The surface this antibody covers consists mainly of polar loops, with a few exposed hydrophobic side chains and an acidic patch where one loop runs into a helix. It belongs to a phage integrase family protein from Bacteroides eggerthii, of which the sequence here may be a single domain. All structures and outcomes below are model predictions, not experimental results.

Target: MNIKRRIYFYLQKVYNSVSTENQIRIRVRWSNNILQFNVGYNISPEKWDAKTGRCKKNTTNINGDTAFEINKEISRLEALTDDLFKPFEVSGYEPSLKEYKNQLQYRQWKEHWMFAISYIQPARRKK

Starting antibody Fv: VH: DVQLQESGPSLVKPSQTLSLTCSVTGDSIRKQPWSWIRKFPGNRLEYMGYVDADGDAYYNPSLKSRISITRDTSKNQYYLDLNSVTTEDTATYYCANLKMDYWGQGTLVTVSA VL: DIVLTQSPATLSVTPGNSVSLSCRASQSISNGLHWYQQKSHESPRLLIKYASELLSGIPSRFSGSGSGTDFTLSINSVETEDFGMYFCQQRGNENFTFGGGTKLEIK

Predicted structure:
């Protein structure tokens, strides 16, 4: 099965703010489902390339994050969110929004937990 | 593994210039912007300004006439100069990168006659 | 200038209980708010960037929320190493103003 989907990155417009930068967000769409969340970086509109969904080369945001750092995270999230469809395609059905969000949260939790365990606490008995 | 260390005098007289050095190890200062922050008695923090990767400086408006932040890339150091100090400039001074995920340990500077 | 007001000024808590610290901006700063911890005799430590983005290596009991003018730092099940000062900082423009701080102390 092939799940038709769109994954793209955009700047969220902010109204009535002194901020010169907009939030970079990701949108994942399939069927009637929409999932949106922050990438974790901000960039000004003039430093953003809407056609590619990436920061323009050789730019830096006011926090000191480079276009290279930001675009690396964008590419990581694009791959992660795209890869989450593959188990469902093998299984022959489309995920609900809840199922997809649970898998995304599980993947992110696993990464965070593995970091904490390897740094502070040795392995524990599995459940 | 970026490390920062402040150095300079611990006592400065009123009306003089406070001059501090931040020595950076583990990376080149040309690669990112670098900041100065100070903490007053009573636990109040003030962002003072930064020097960017191109060597251009940006200052807190409250300090704009008295402050200079410069760098020497050959020594991998950047500097704070604060002119015409008063006892109200007594604080612990920190260097940090602009992201503020790396900080020096801080140095107490007392302004006293 | 953007003024950040942190409340309460002091928060007393028994370890194991959960707390919330408030930071309010005088003007909207979108999600441009960072949170720092400073323990006695230490330098500040960045905990959260852009209101809700937890830095690597910071325990998951810390979380941040809010946008615009109203922001919250939450600590679920406070541990003894969590006591100290907490500062918010606006990063919506180049004048990176700090809040006045909240002291988290043992009850």
């Amino acid at each position: 099965m092939n799940i038709k989907r769109r994954i793209y990155f955009y700047l969220q417009k902010v109204y009535n703010s002194v901020s010169t930068e907009n939030q970079i967000r990701i949108r994942v769409r399939w069927s009637n489902n929409i999932l949106q969340f922050n990438v974790g970086y901000n960039i000004s509109p003039e430093k953003w390339d809407a056609k590619t969904g990436r920061c323009k080369k050789n730019t830096t945001n006011i926090n000191g994050d480079t276009a290279f750092e930001i675009n690396k995270e964008i590419s990581r999230l694009e791959a992660l969110t795209d890869d989450l469809f593959k188990p469902f395609e093998v299984s022959g059905y489309e995920p609900s929004l809840k199922e997809y969000k649970n898998q995304l949260q599980y993947r992110q939790w696993k990464e965070h937990w593995m970091f904490a365990i390897s740094y502070i606490q040795p392995a524990r008995r599995k459940k | 593994d970026v490390q920062l260390q402040e150095s300079g005098p611990s006592l400065v007289k009123p009306s003089q210039t406070l001059s501090l050095t931040c020595s950076v190890t583990g990376d080149s200062i040309r690669k990112q912007p670098w900041s100065w922050i100070r903490k007053f008695p009573g636990n109040r923090l003030e962002y003072m300004g930064y020097v960017d990767a191109d060597g251009d400086a940006y200052y807190n408006p409250s300090l704009k006439s008295r402050i200079s932040i410069t760098r020497d890339t050959s020594k991998n150091q950047y500097y704070l100069d604060l002119n015409s100090v008063t006892t109200e400039d007594t604080a612990t001074y920190y260097c940090a990168n602009l992201k503020m995920d790396y900080w020096g340990q801080g140095t107490l500077v007392t302004v006293s006659a | 200038d953007i003024v950040l007001t942190q409340s309460p000024a002091t928060l007393s808590v028994t370890p194991g209980n959960s707390v919330s610290l408030s930071c309010r901006a005088s003007q909207s700063i979108s999600n441009g708010l960072h949170w720092y911890q400073q323990k006695s005799h230490e330098s500040p430590r960045l905990l959260i960037k852009y209101a809700s983005e937890l830095l690597s290596g910071i325990p998951s009991r810390f979380s941040g929320s809010g946008s615009g003018t109203d922001f919250t730092l939450s600590i679920n099940s406070v541990e003894t190493e969590d006591f100290g000062m907490y500062f918010c900082q606006q990063r919506g423009n180049e004048n990176f103003t700090f809040g006045g701080g909240t002291k988290l102390e043992i009850k």

The prefixes H: and L: mark the binder's heavy and light chains, and unprefixed residues belong to the target. Numbering runs sequentially along each chain. At the outset, CDR-L1 lies against V14, S17 and V18, CDR-L2 covers G40 to N42, and CDR-H3 and CDR-L3 meet the stretch from I62 to E69. The starting design serves as the current lead until a candidate improves on it.

Candidate 1 combines L:Q27→W, L:K49→M, L:Y50→L and L:E94→W. L:Q27 rests on V18, L:K49 grazes G40 and Y41, and L:E94 grazes I62. L:Y50 lies across G40, Y41, N42 and N63 and hydrogen-bonds to D65. Together, these mutations sharply lower predicted affinity. No reliable pose emerges. Leucine lacks tyrosine's hydroxyl and broad ring, which may matter, but the four effects cannot be separated.

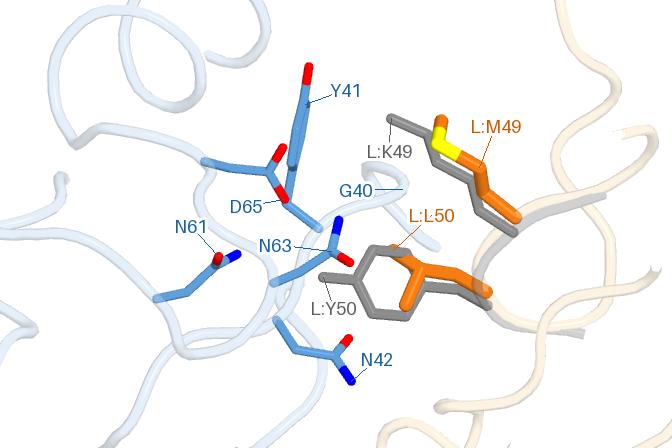
L:Y50→L and L:K49→M overlaid on the earlier pose near G40, Y41, N42 and D65, with old side chains gray, new ones orange and target residues blue. Dashes in these pictures mark polar contacts in a single prediction; the text goes by what most predictions agree on, which may be fewer bonds.

Candidate 2 makes the single mutation L:I29→Y, at a CDR-L1 residue that only brushes S17, V18 and S19. For predicted binding, the mutation is beneficial, and this becomes the current lead. The tyrosine makes no more contact than isoleucine, but the pose shifts. H:P33 now meets T60, while H:L98 and H:K99 move their packing from N63 and D65 to G64, and L:S28 loses a hydrogen bond to S17. The benefit is probably indirect, coming from how the antibody sits.

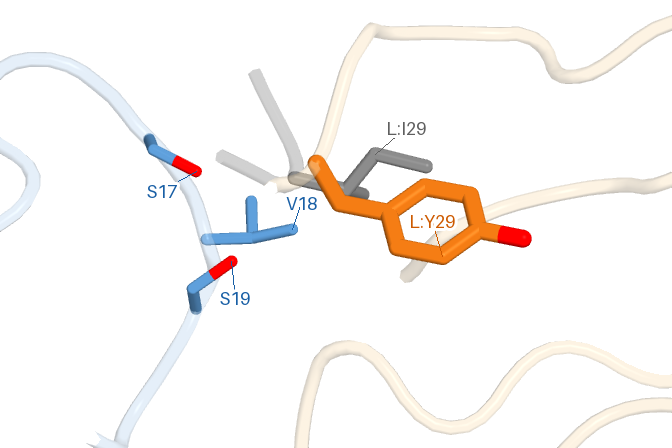
L:I29→Y beside S17, V18 and S19.

Candidate 3 carries L:S30→Q, L:N31→Q, L:R91→F and L:N93→F. L:S30 hydrogen-bonds to S19 and N42, and L:R91 bonds to the I62 backbone while lying against N63. The two asparagines make only glancing contacts. Predicted affinity falls far below that of the current lead, and the complex has no dependable structure. Phenylalanine cannot supply arginine's hydrogen bond, one plausible cause among several.

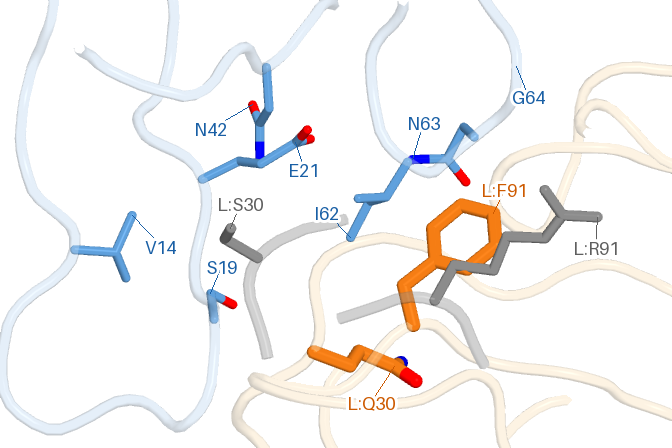
L:R91→F and L:S30→Q overlaid on the earlier pose, with S19, N42, I62 and N63.

Candidate 4 tests H:A53→L in CDR-H2, where alanine has no steady contact with the target. Carrying it, the antibody is predicted to bind about as well as the current lead, which stays. Leucine reaches N58 and T60, and the light chain gains contacts with S17, V18 and I62, but L:Y50 stops packing against D65. Added contact need not bring added affinity.

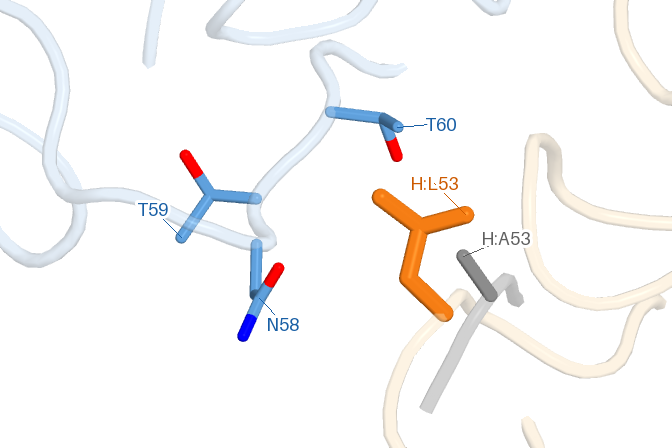
H:A53→L beside N58, T59 and T60.

Candidate 5 joins H:D54→T, L:S30→A, L:R91→W and L:F96→L. H:D54 has no lasting contact, L:S30 bonds to S19 and N42, L:R91 bonds to the I62 backbone, and L:F96 packs against I62. The combination greatly reduces computed affinity. Its pose is unresolved, so any explanation is tentative, but it again replaces both the serine hydroxyl and the arginine.

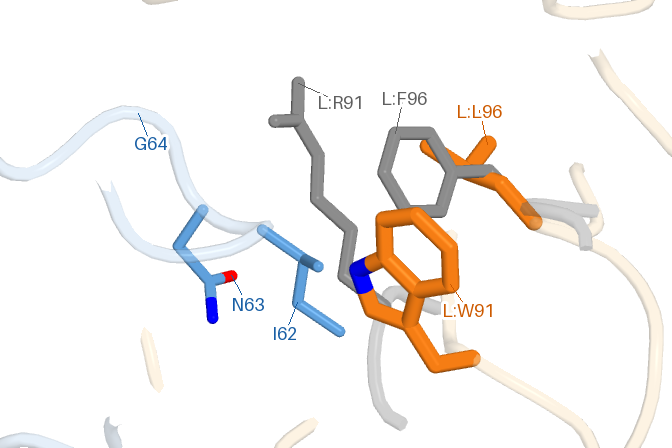
L:R91→W and L:F96→L overlaid on the earlier pose next to I62, N63 and G64.

Candidate 6 introduces H:K99→Y, L:S30→Q, L:Y50→V and L:R91→L. H:K99 touches G64 and forms a salt bridge with E69, while the light-chain residues hydrogen-bond to S19 and N42, to D65, and to I62, respectively. In the model, this set is strongly detrimental to binding. No trustworthy pose is found. Removing two positive charges and the tyrosine hydroxyl probably suits this polar, partly acidic surface poorly.

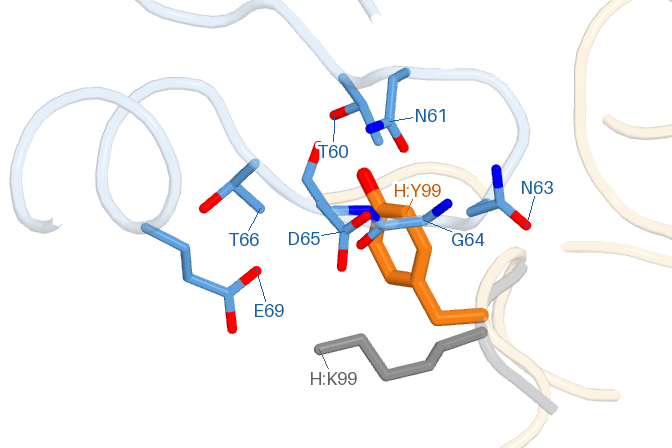
H:K99→Y overlaid on the earlier pose near G64, D65 and E69.

Candidate 7 has H:L98→R, L:E53→T, L:G92→V and L:N93→Q. H:L98 packs against I62 and G64, and L:G92 shares a backbone hydrogen bond with T20. L:E53 has no steady partner, and L:N93 skims V18, T20 and I62. Modelled affinity drops steeply relative to the current lead. With no convincing pose, the contacts cannot identify a cause.

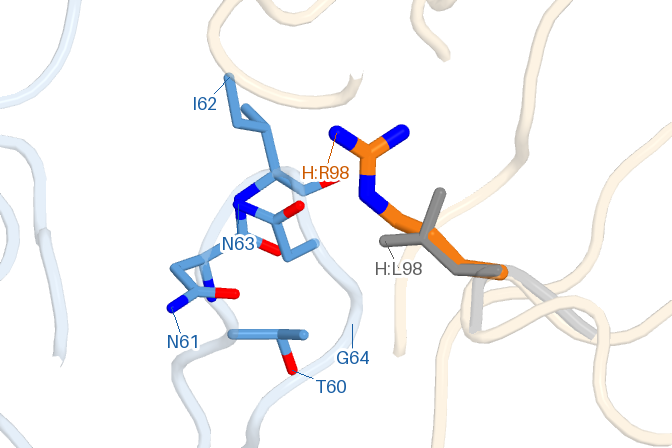
H:L98→R overlaid on the earlier pose near I62, N63 and G64.

Candidate 8 brings together H:A53→L, H:L98→R, L:N93→R and L:F96→L. H:A53 is out of steady contact, H:L98 covers I62 and G64, L:N93 skims V18, T20 and I62, and L:F96 rests on I62. With these mutations, the antibody is expected to bind more strongly, and all four pass into the current lead.

H:R98 keeps leucine's packing and adds a hydrogen bond to the I62 backbone. L:R93 lies against V18, H:L53 spans N58, T60 and T66, and L:L96 only grazes I62. Elsewhere, H:D52 bonds to T60 and L:S28 to the backbones of N16 and V18, although L:S30 lets go of N42. Arginine may suit these loops because its stem packs while its tip can reach backbone carbonyls. No single mutation earns the credit, and H:L98→R also appeared in candidate 7, so context evidently matters.

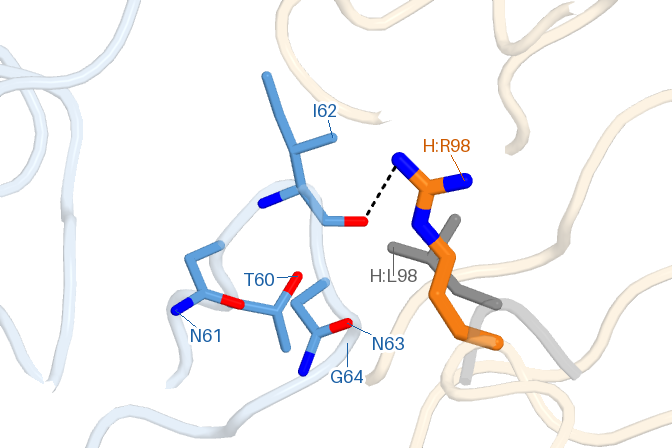
H:L98→R beside I62, N63 and G64.

Candidate 9 tests H:P33→R alone, at a CDR-H1 proline that sits against T60. The mutation lowers predicted affinity by a wide margin and leaves no credible pose. A long, charged side chain may not fit here, or the loop may depend on proline's rigidity.

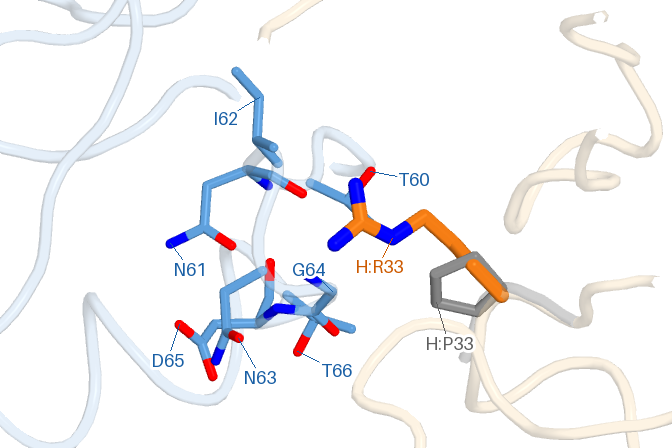
H:P33→R overlaid on the earlier pose beside the T60 to T66 stretch.

Candidate 10 combines L:Q27→K, L:Y29→H, L:N31→Y and L:G92→H. L:Q27 packs against V18 and L:G92 bonds to the T20 backbone, while L:Y29 brushes S17 to S19 and L:N31 brushes Q23 and N42. For computed binding, these mutations are highly detrimental. The pose shifts and L:Y31 reaches I62, but L:K27 and L:I2 leave V18, which the histidines merely graze. L:S28 also loses its bond to the N16 backbone. A loosened hold around V18 is a likely contributor.

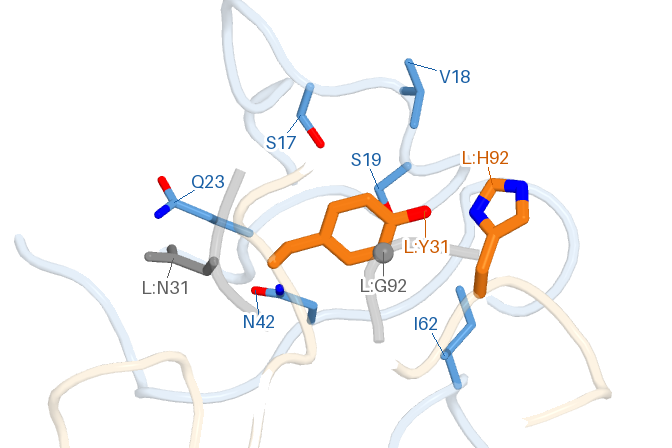
L:N31→Y and L:G92→H with V18, S19, N42 and I62.

Candidate 11 carries H:R98→L, L:S30→D, L:E53→T and L:G92→F. H:R98 bonds to the I62 backbone, L:S30 touches V14 and bonds to S17 and S19, L:E53 touches K127, and L:G92 bonds to T20. Predicted affinity is greatly decreased relative to the current lead. L:F92 packs against V18 and S19, but all those hydrogen bonds disappear, as does the K127 contact, and L:I2 leaves V18. The aromatic packing and a new bond from L:N31 to N42 apparently cannot compensate.

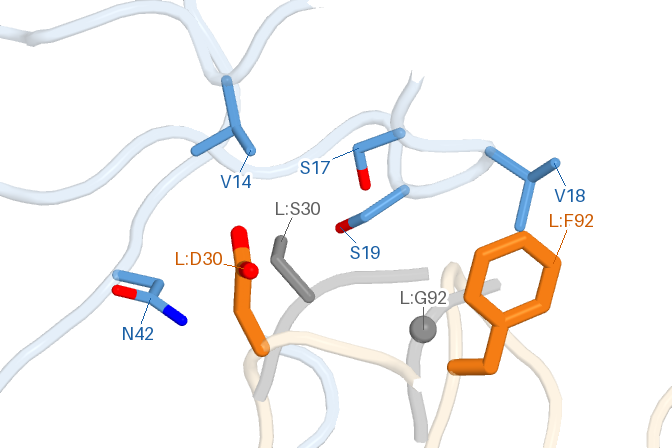
L:S30→D and L:G92→F near V14, S17, V18 and S19.

Candidate 12 makes H:K31→N, at a CDR-H1 lysine that just reaches T66. The resulting antibody is predicted to be much the same binder as the current lead, which is retained. Asparagine makes the same marginal contact, and H:R98 loses its packing against I62. This peripheral position seems to contribute little with either residue.

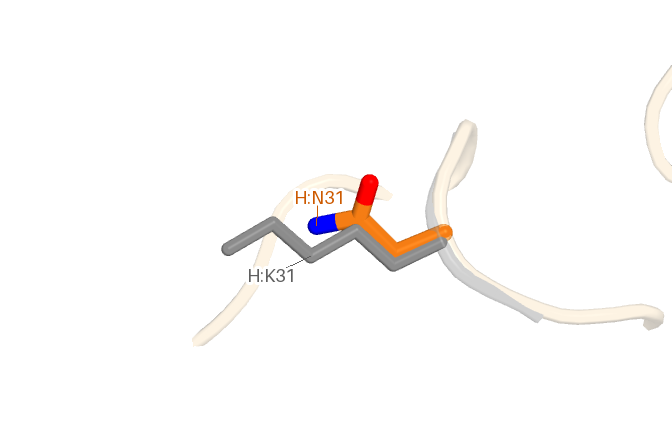
H:K31→N, with no target residue near enough to be drawn.

Candidate 13 introduces H:D101→V, L:Y29→I, L:G92→V and L:E94→D. H:D101 has no steady contact, L:Y29 brushes S17 to S19, L:G92 bonds to the T20 backbone, and L:E94 packs against I62. These mutations raise predicted affinity, and the candidate becomes the current lead.

L:V92 trades the T20 bond for packing against S19. L:S30 gives up its V14 contact and its backbone bond to S17, and pairs with the N16 backbone instead. L:I29 and L:D94 touch the target only lightly, and H:V101 stays clear. A better fit along N16 to S19 may explain the gain, though no mutation is isolated. The tyrosine from candidate 2 is evidently dispensable in this setting.

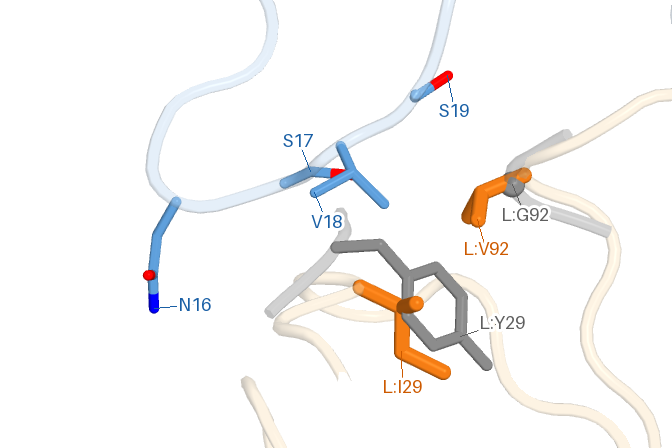
L:G92→V and L:Y29→I along N16, S17, V18 and S19.

Candidate 14 joins H:Q32→T, H:K99→N, L:R93→W and L:D94→M. H:K99 forms salt bridges with D65 and E69, and L:R93 packs against V18 and bonds to its backbone. H:Q32 and L:D94 graze T66 and I62, respectively. In the prediction, this combination is severely detrimental. The antibody adopts a different pose, with H:N99 at W109 and E111 and L:W93 against P87, F88 and Q103. Losing a charged anchor at each end of the site plausibly lets it drift.

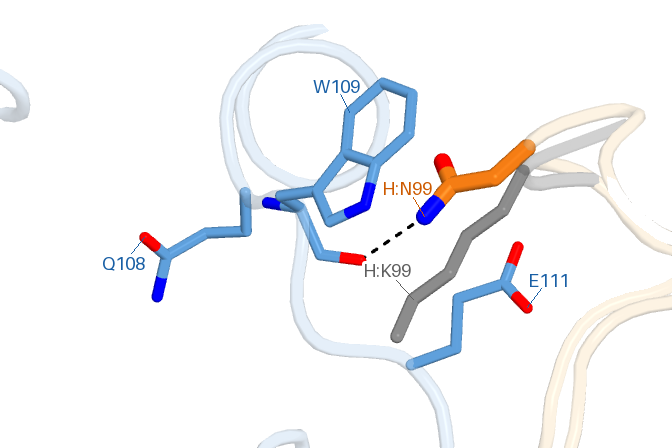
H:K99→N near Q108, W109 and E111, with the old binder overlaid on the new pose.

Candidate 15 tests L:V92→I, where valine rests on S19. Computed affinity decreases relative to the current lead. Isoleucine touches V18 as well as S19, and L:Y50 gains a bond to N63, but the backbone pairings of L:S28 with V18 and L:S30 with N16 both break. One extra methylene group may be enough to push the target loop away from CDR-L1.

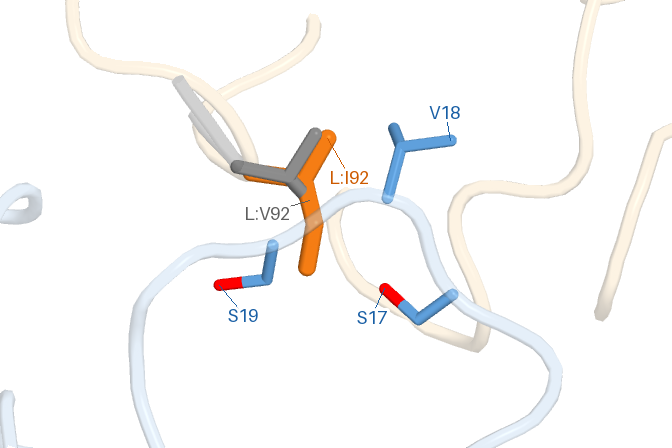
L:V92→I beside S17, V18 and S19.

Candidate 16 makes L:S28→Q. The serine packs against N16, hydrogen-bonds to its side chain and backbone, and pairs with V18 through the main chain. Carrying glutamine, the antibody is expected to bind about as strongly as the current lead, which stays in place. The bonds to N16 vanish, while the packing and the V18 pairing persist. The main chain appears to matter more here than the hydroxyl.

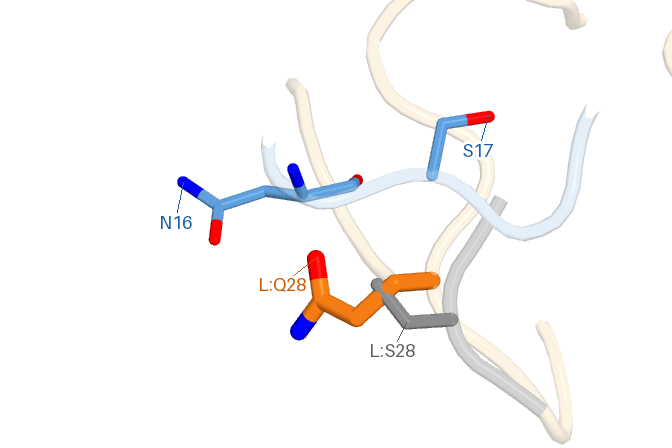
L:S28→Q next to N16 and S17.

Candidate 17 has L:S28→D, L:R91→K, L:V92→T and L:D94→Y. L:S28 holds N16 and V18, L:R91 bonds to the N63 backbone, L:V92 rests on S19, and L:D94 grazes I62. The set markedly lowers modelled affinity. The pose shifts, and although L:D28 keeps the V18 pairing and L:K91 bonds to N63, L:T92 leaves S19 and L:Y94 finds no steady partner. L:S30 loses N16, H:P33 loses G64 and H:L53 loses N58. Disturbing both loops probably outweighs new contacts from L:Y50 to D65 and L:S56 to F115.

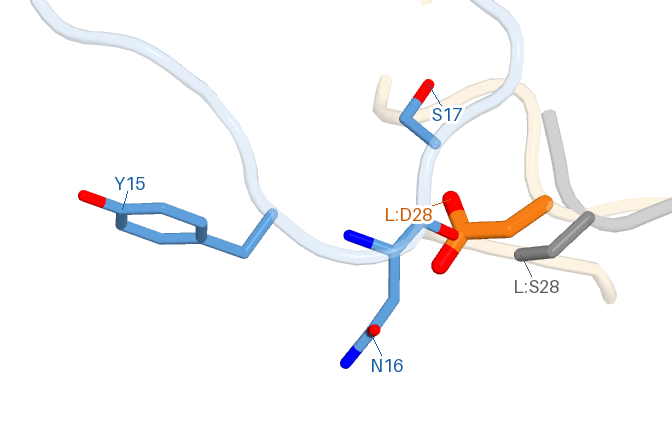
L:S28→D beside Y15, N16 and S17.

The best design overall is candidate 13, which has a confidently modelled interface and is predicted to bind far better than the start. It retains H:A53→L, H:L98→R, H:D101→V, L:G92→V, L:N93→R, L:E94→D and L:F96→L.

Final antibody Fv: VH: DVQLQESGPSLVKPSQTLSLTCSVTGDSIRKQPWSWIRKFPGNRLEYMGYVDLDGDAYYNPSLKSRISITRDTSKNQYYLDLNSVTTEDTATYYCANRKMVYWGQGTLVTVSA VL: DIVLTQSPATLSVTPGNSVSLSCRASQSISNGLHWYQQKSHESPRLLIKYASELLSGIPSRFSGSGSGTDFTLSINSVETEDFGMYFCQQRVRDNLTFGGGTKLEIK

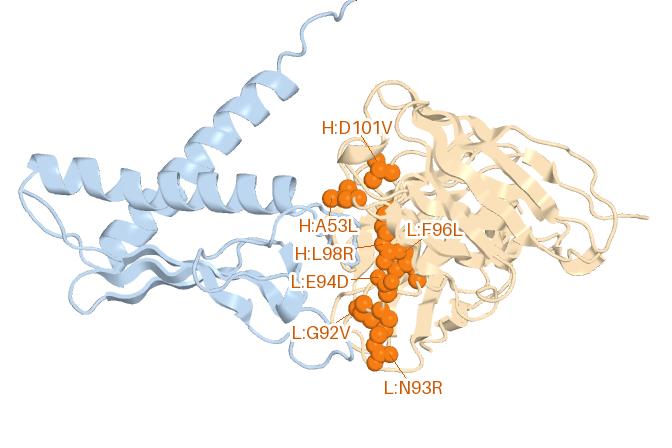
The final complex, with the target pale blue, the binder pale orange and side chains that differ from the start as orange spheres.

The predictions favor a binder that holds two target loops at once, largely through their backbones. Along N16 to S19, they favor main-chain pairing from L:S28 and L:S30, with L:I2, L:Q27 and L:R93 gathered around V18. L:28 accepts serine or glutamine, while L:92 does better with compact valine than with isoleucine. Along N58 to E69, they favor arginines at H:98 and L:91 to bond with the backbones of I62 and N63, and lysine at H:99 to meet D65 and E69. Proline at H:33 sits against T60, supported by H:D52 and H:L53, although that leucine alone brings no clear gain.

The clearest things to avoid are arginine at H:33 and extra bulk at L:92. Every candidate that replaces L:S30, L:Y50, L:R91 or H:K99 also fares much worse in the model, though always alongside other mutations. On this surface, the predictions favor preserving backbone hydrogen bonds and complementary charges over adding large hydrophobic side chains.